# Antibody Fv design against a cupin from Ignavibacteriota

Target, a cupin from Ignavibacteriota (possibly a single domain of it): MYKVINVNNRIENGLEKEVKVLFENSRAEIALLTLRKNKTLVSHEVNVPIVIQCIAGIGELIIENGIEKKKLSLLPRTIIALEANVLHSIVSKPSVSLLLLKLSNAK

Starting Fv, numbered sequentially along each chain: VH: EVQLVESGGGLVQPGGSLRLSCAASGFTISSNHITWVRQAPGKGLEWIGYILYDDGNSYYASWAKSRSTISRDTSKNTVYLQMGSLRAEDMAVYYCARWNPRGNLKLDAWGQGTTVTVSS VL: AIRMTQSPSSFSASTGDRVTITCQASESLLFGVSWYQQKPGKAPKLLIYYNNNLHSGVPSRFSGSGSGTDFTLTISSLQPEDFATYYCAQIELFLDDEDVFGGGTKVEIK

In silico complex, binder last:
Amino acid sequence: MYKVINVNNRIENGLEKEVKVLFENSRAEIALLTLRKNKTLVSHEVNVPIVIQCIAGIGELIIENGIEKKKLSLLPRTIIALEANVLHSIVSKPSVSLLLLKLSNAK
Amino acid sequence: EVQLVESGGGLVQPGGSLRLSCAASGFTISSNHITWVRQAPGKGLEWIGYILYDDGNSYYASWAKSRSTISRDTSKNTVYLQMGSLRAEDMAVYYCARWNPRGNLKLDAWGQGTTVTVSS
Amino acid sequence: AIRMTQSPSSFSASTGDRVTITCQASESLLFGVSWYQQKPGKAPKLLIYYNNNLHSGVPSRFSGSGSGTDFTLTISSLQPEDFATYYCAQIELFLDDEDVFGGGTKVEIK
Repeated sequence: MYKVINVNNRIENGLEKEVKVLFENSRAEIALLTLRKNKTLVSHEVNVPIVIQCIAGIGELIIENGIEKKKLSLLPRTIIALEANVLHSIVSKPSVSLLLLKLSNAK
Repeated sequence: EVQLVESGGGLVQPGGSLRLSCAASGFTISSNHITWVRQAPGKGLEWIGYILYDDGNSYYASWAKSRSTISRDTSKNTVYLQMGSLRAEDMAVYYCARWNPRGNLKLDAWGQGTTVTVSS
Repeated sequence: AIRMTQSPSSFSASTGDRVTITCQASESLLFGVSWYQQKPGKAPKLLIYYNNNLHSGVPSRFSGSGSGTDFTLTISSLQPEDFATYYCAQIELFLDDEDVFGGGTKVEIK
């Protein structure tokens, strides 16, 4: 079967950090993350592949590879696919709304 | 072997201050966050604050913010907690713990703690 | 700040019992919770991170589940070494947000 999810393409007023889980099953989780006022998600890894799609606003994703840092702009329609265990952080500039797809193996 | 060793506990007077050390070995504090947590006798765990590995900035629980400072000396691989205006409710075992951003291992290594006693 | 409500606060159980401990967050958590075990006079030890990932060396009888605001720790067959206090925690990944521990659940010998 199927599910339809509509997300706003504008960032309304709200908290500095908002998290909404839109969909989840044994293979995938879709969340909407909105960051405001230059809020930062600090450096971390996720143990499964993830896809990050910028829906609205502007942000920056920083990938750490040893001592090197790669900065990637998060602009509307930008899609960034990360393999599992890639160390990264996200900062809003000043606000960004991101669709986060976490890809899991079936249980 | 990953190890954290807290020191600097002991008896303090109300209104006094403490300075605790957290000496790390088996990993570097320049690649791992360090968190301070305390536990009053017979009570649960209470977060104090943490220091980020990448820029050395520190962040605190709202109750601790006005009277606490977390700092580090990367050359000694050591993190410090300073707290002033001590009260009876600050009597606790103070732990430091590692947050490893690789694998996102939250507080995967803890010291054994150092005890702070506040006299009346 | 996020509040973490843990239940029950304590209970008695026998070796071999299935044990379930719950933890509720006041807000949705992007990364879920970690679970810690603490024995008297000892520092806590990490059991589970990211809701359901066992830390290295943790026996498979421990499992975690949940999403959003509701999380559980399950011990499928309680062993003598499992009598301890268990804490859930939201550990900060967003800058300047507060980390919060649950109040703890003490598992006692029946």

All structures and binding effects here were computed, not measured.

## Trial 1

Glycine went in place of VH Asn104, a CDR-H3 residue that only grazed target Glu45. Predicted binding was stronger, and this became the running best. Gly104 made no new contact, so any benefit may have come from backbone freedom in the loop.

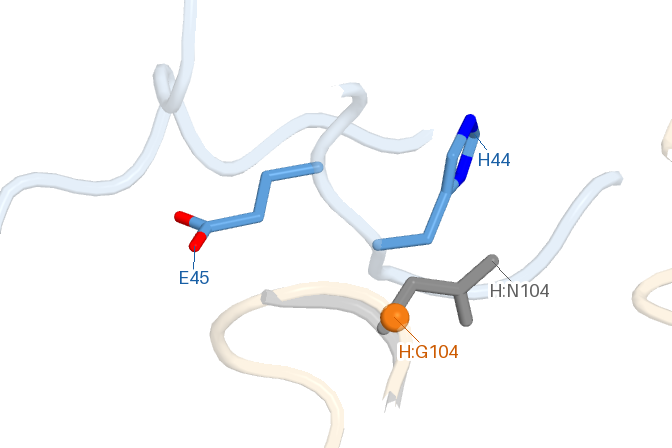
Glycine in place of VH Asn104 near target His44 and Glu45, with old side chains gray, new ones orange and target residues blue. In every panel, a dashed line is a polar contact in that particular model; the text follows the consensus of the predictions, so the two can differ.

## Trial 2

Leucine replaced VH Gly103, whose backbone hydrogen-bonded to target Glu45, and arginine replaced VL Phe94, which lay against target Lys17, Leu33, Leu35 and Leu41. The pair was predicted to be severely damaging and was dropped. No reliable pose emerged. Arginine probably suited that leucine-rich, lysine-flanked patch poorly, though Leu103 could also have distorted CDR-H3.

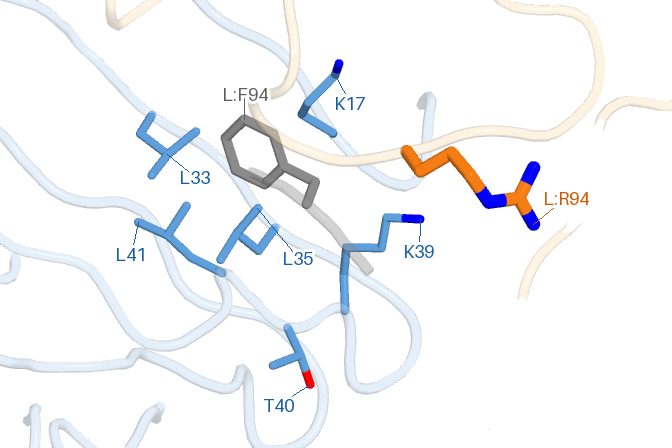
Arginine in place of VL Phe94, overlaid on the earlier pose, with target Lys17, Leu33, Leu35 and Leu41.

## Trial 3

Tyrosine was put in place of VH His33, which had no stable target contact, and aspartate in place of VL Ser28, which brushed target Val19. Together they were predicted to stabilize the complex and were carried forward. Tyr33 rested on target Val42 and hydrogen-bonded to the Ser43 backbone. Asp28 lay along target Val19, Lys20 and Val21, hydrogen-bonding to the Val21 backbone. Either new anchor could have accounted for the gain.

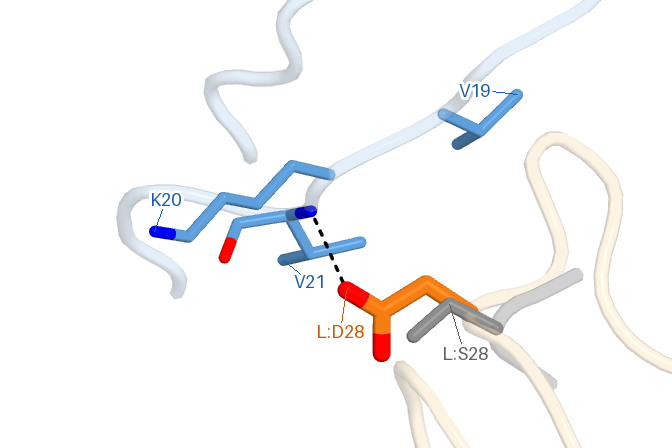
Aspartate in place of VL Ser28 beside target Val19, Lys20 and Val21.

## Trial 4

Glycine replaced VL Leu29, at the fringe of target Val19 and Val21, and lysine replaced VL Phe31, which packed against target Leu41 and His44. The variant was inferior by the score and was set aside. Gly29 stayed peripheral. Lys31 hydrogen-bonded to target His44 but gave up the ring's packing and sat near target Lys102, so charge repulsion may have contributed.

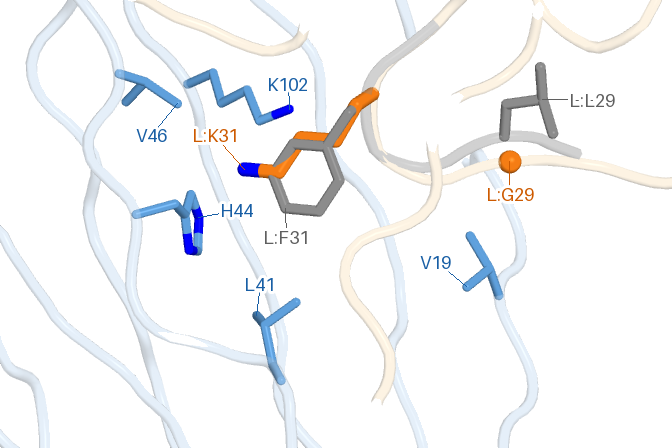
Lysine in place of VL Phe31 and glycine in place of VL Leu29, with target Val19, Leu41, His44 and Lys102.

## Trial 5

Arginine went in place of VH Gly104, marginally touching target Glu45, and valine in place of VL Leu93, which contacted target Leu41, Val42 and His44 and paired backbones with Val42. Predicted binding was weaker, so neither was kept. Arg104 hydrogen-bonded to target Asn47 but approached the positive Lys102, while Val93 lost steady contact. Both repulsion and the missing backbone bond were plausible costs.

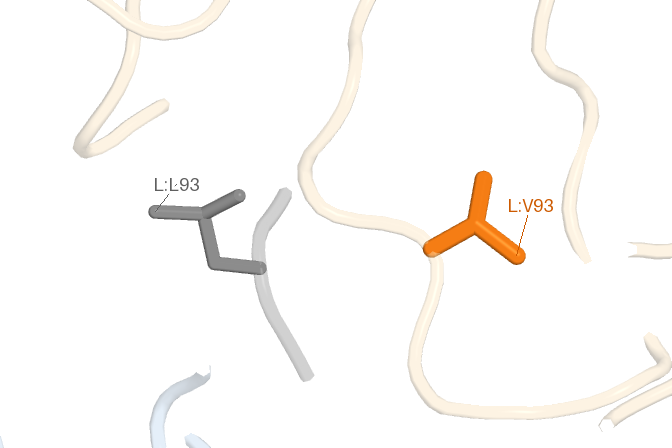
Valine in place of VL Leu93, with the old binder overlaid on the new pose and no target residue near enough to draw.

## Trial 6

Threonine replaced VH Pro101, which shared a backbone hydrogen bond with target Glu45, and tyrosine replaced VL Leu29, which skimmed target Val19 and Val21. These changes were expected to hurt badly and were discarded. Thr101 kept the bond and reached target His44, and Tyr29 remained marginal. VH Arg102 lost its hold on target Leu87, perhaps because proline had shaped the loop, but the contacts did not explain so large a drop.

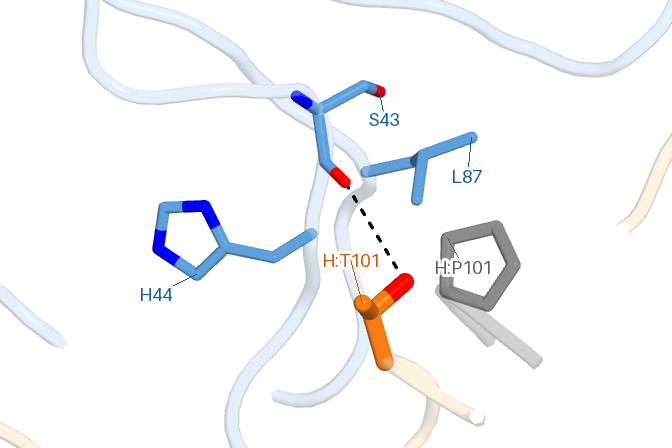
Threonine in place of VH Pro101 near target Ser43, His44 and Leu87.

## Trial 7

Asparagine was tried in place of VL Tyr50, which hydrogen-bonded to the target Glu45 backbone and leaned on Val46 and Asn47. Predicted binding was essentially unchanged, and the running best kept tyrosine. Asn50 made no lasting contact, suggesting that the tyrosine's interactions were dispensable.

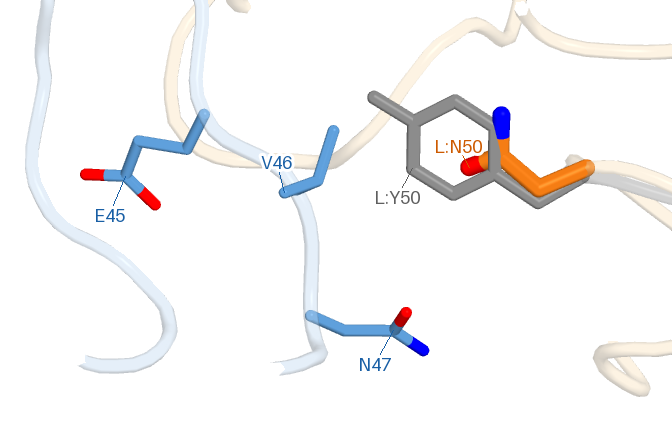
Asparagine in place of VL Tyr50 beside target Glu45, Val46 and Asn47.

## Trial 8

In CDR-L3, alanine replaced VL Leu93, which touched target Leu41, Val42 and His44, and valine replaced VL Leu95, which touched target Val42. The combination was superior by the score and became the running best. Ala93 shed the side-chain packing but, unlike Val93, retained the backbone bond to target Val42. Val95 packed against target Thr40, and its backbone bonded to Lys39 and Thr40. Smaller side chains may have seated the loop better, although Leu95 had made the same contacts in some earlier models.

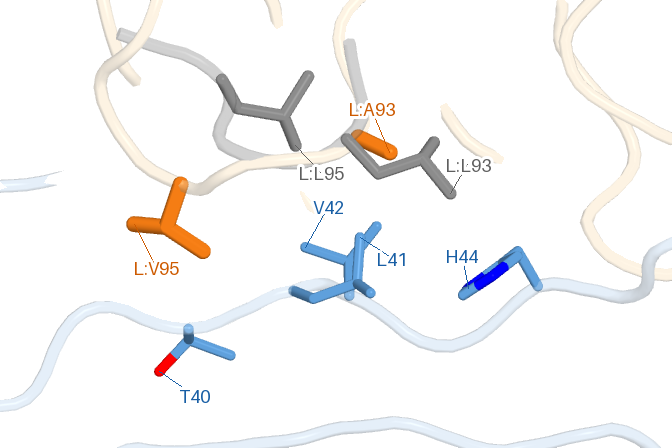
Alanine in place of VL Leu93 and valine in place of VL Leu95, along target Thr40, Leu41, Val42 and His44.

## Trial 9

Alanine went in place of VH Ser58, which had no regular target contact, and serine in place of VL Asp28, which lined target Val19 to Val21. The pair was predicted to destabilize the complex and was not adopted. Ala58 made no contact either, and Ser28 touched only target Val19. Losing the hydrogen bond to target Val21 may have mattered, but an indirect effect of Ala58 was also possible.

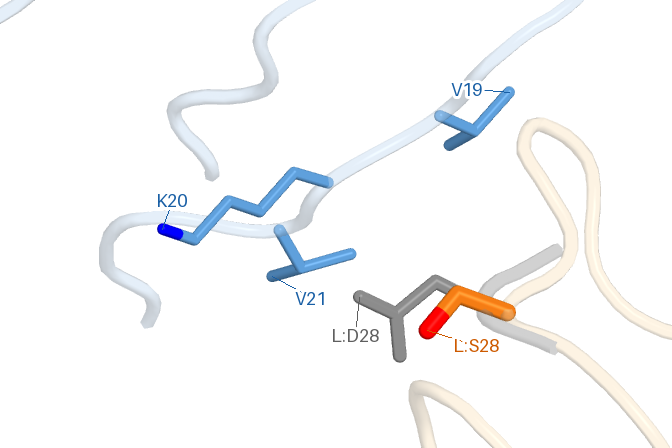
Serine in place of VL Asp28 next to target Val19, Lys20 and Val21.

## Trial 10

Threonine replaced VL Ile91, a CDR-L3 residue without persistent target contact. The change was predicted to be tolerated, with no clear gain, and the running best stood. Thr91 did not engage the target either, which probably explained the indifference.

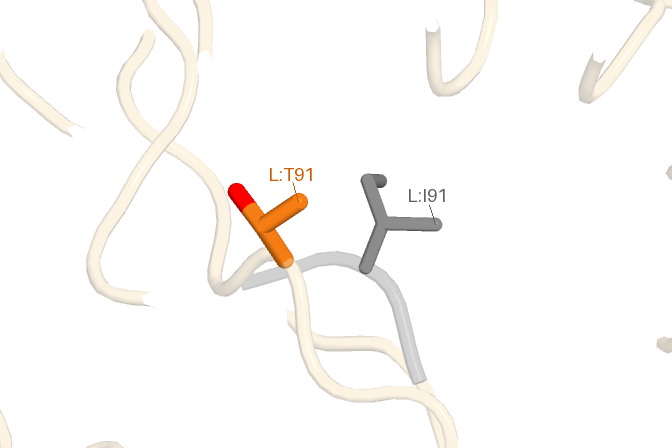
Threonine in place of VL Ile91, with no target residue near enough to draw.

## Trial 11

Phenylalanine replaced VH Tyr33, which contacted target Val42 and the Ser43 backbone. Methionine replaced VL Leu30, which nestled against target Val19, Leu33 and Leu100 and bonded through its backbone to Lys102. Predicted binding was far weaker, and both were dropped. Phe33 touched target Ser43 but had no hydroxyl to bond with it. Met30 kept the hydrophobic contacts without the Lys102 bond. Either lost hydrogen bond might have been responsible.

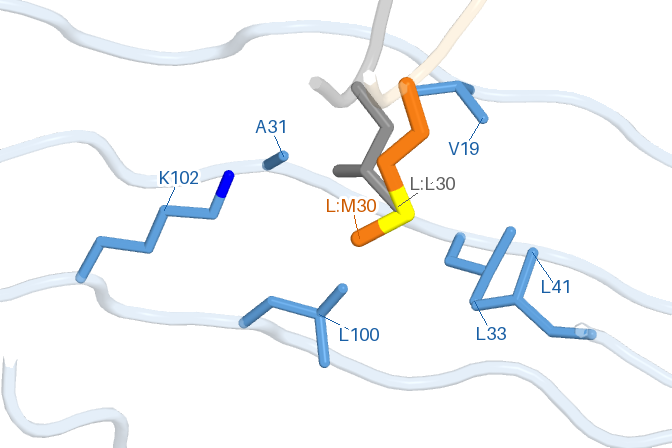
Methionine in place of VL Leu30 among target Val19, Leu33, Leu100 and Lys102.

## Trial 12

Isoleucine went in place of VH Leu107, which had no consistent target contact, and serine again in place of VL Asp28, bonded to target Val21. The variant was about level by the score and was not carried forward. Ile107 stayed off the target, and Ser28 again touched only Val19. Compared with trial 9, this suggested that Asp28's value was modest or depended on context.

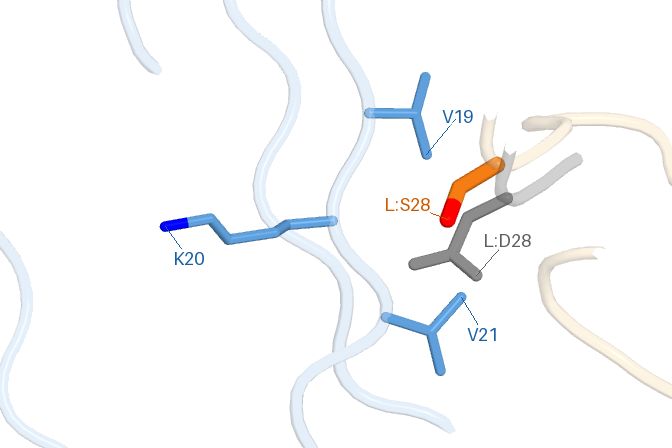
Serine in place of VL Asp28, with target Val19, Lys20 and Val21.

## Trial 13

Phenylalanine replaced VH Tyr33, on target Val42 and Ser43, while threonine replaced VL Tyr50, on target Glu45 to Asn47. The changes were predicted to destabilize the complex greatly and were rejected. Phe33 still rested on target Val42 but lacked the Ser43 bond, and Thr50 had no stable contact. Since Asn50 had lost the same contacts harmlessly, and Phe33 also featured in trial 11, the missing VH hydroxyl was the likelier cause.

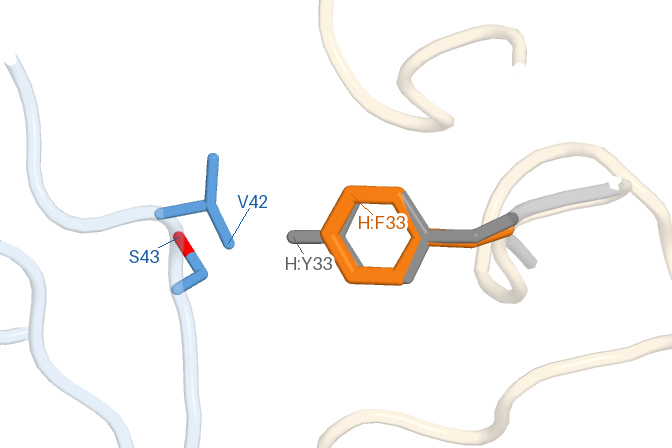
Phenylalanine in place of VH Tyr33 beside target Val42 and Ser43.

## Trial 14

Histidine was put in place of VL Tyr50, which spanned target Glu45, Val46 and Asn47. It was expected neither to help nor to hurt, so tyrosine stayed. His50 only brushed target Glu45 and Val46, again implying that this position contributed little.

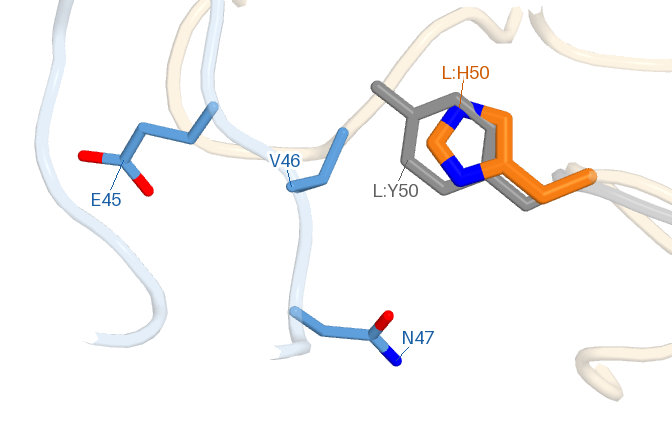
Histidine in place of VL Tyr50 near target Glu45, Val46 and Asn47.

## Trial 15

Tyrosine went in place of VL Phe31, which lay against target Leu41 and His44. The change was predicted to be neutral, and the running best retained phenylalanine. Tyr31 hydrogen-bonded to target His44 and packed against His44 and Val46 but left Leu41, apparently an even trade. Unlike Lys31, it preserved an uncharged ring.

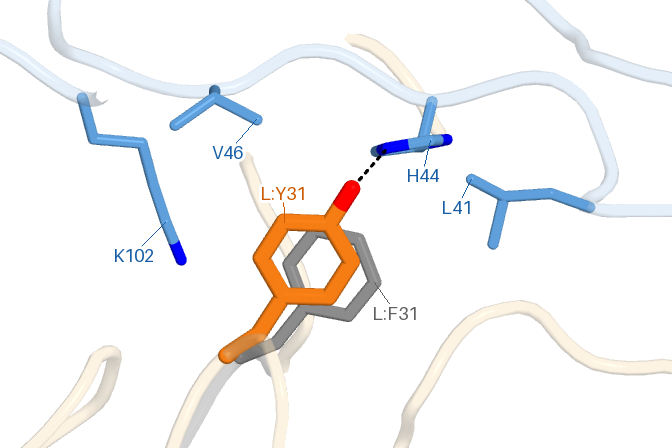
Tyrosine in place of VL Phe31, with target Leu41, His44, Val46 and Lys102.

## What the target wants

The overall best design came from trial 8, with far stronger predicted binding than the start and a confidently modelled interface. It carried VH Tyr33 and Gly104, and VL Asp28, Ala93 and Val95.

Final sequence: VH: EVQLVESGGGLVQPGGSLRLSCAASGFTISSNYITWVRQAPGKGLEWIGYILYDDGNSYYASWAKSRSTISRDTSKNTVYLQMGSLRAEDMAVYYCARWNPRGGLKLDAWGQGTTVTVSS VL: AIRMTQSPSSFSASTGDRVTITCQASEDLLFGVSWYQQKPGKAPKLLIYYNNNLHSGVPSRFSGSGSGTDFTLTISSLQPEDFATYYCAQIEAFVDDEDVFGGGTKVEIK

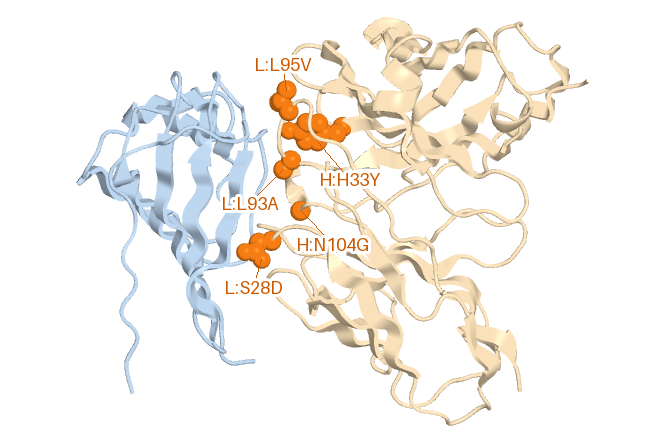
The final complex, with the target pale blue, the binder pale orange and side chains that differ from the start as orange spheres.

The predictions favored hydrogen bonding along the target's Lys39 to Glu45 loop. VL Ala93 and Val95 and VH Pro101 did this through their backbones, and VH Tyr33 through its hydroxyl. They also favored hydrophobic cover, with VL Leu30 and Phe94 over target Val19, Leu33, Leu35, Leu41 and Leu100, and an aromatic ring at VL position 31 against target His44. Glycine was preferred at VH position 104, and aspartate tentatively at VL position 28. Salt bridges from VH Arg102 to target Glu45 and from VL Asp97 to target Lys17 and Lys39 were present, though those residues were never varied.

VL positions 50 and 91 tolerated substitution. The predictions argued against positive charge near target Lys102 or the leucine patch, removing the VH Tyr33 hydroxyl, and replacing VH Pro101 or Gly103, though each of these warnings rested on paired changes.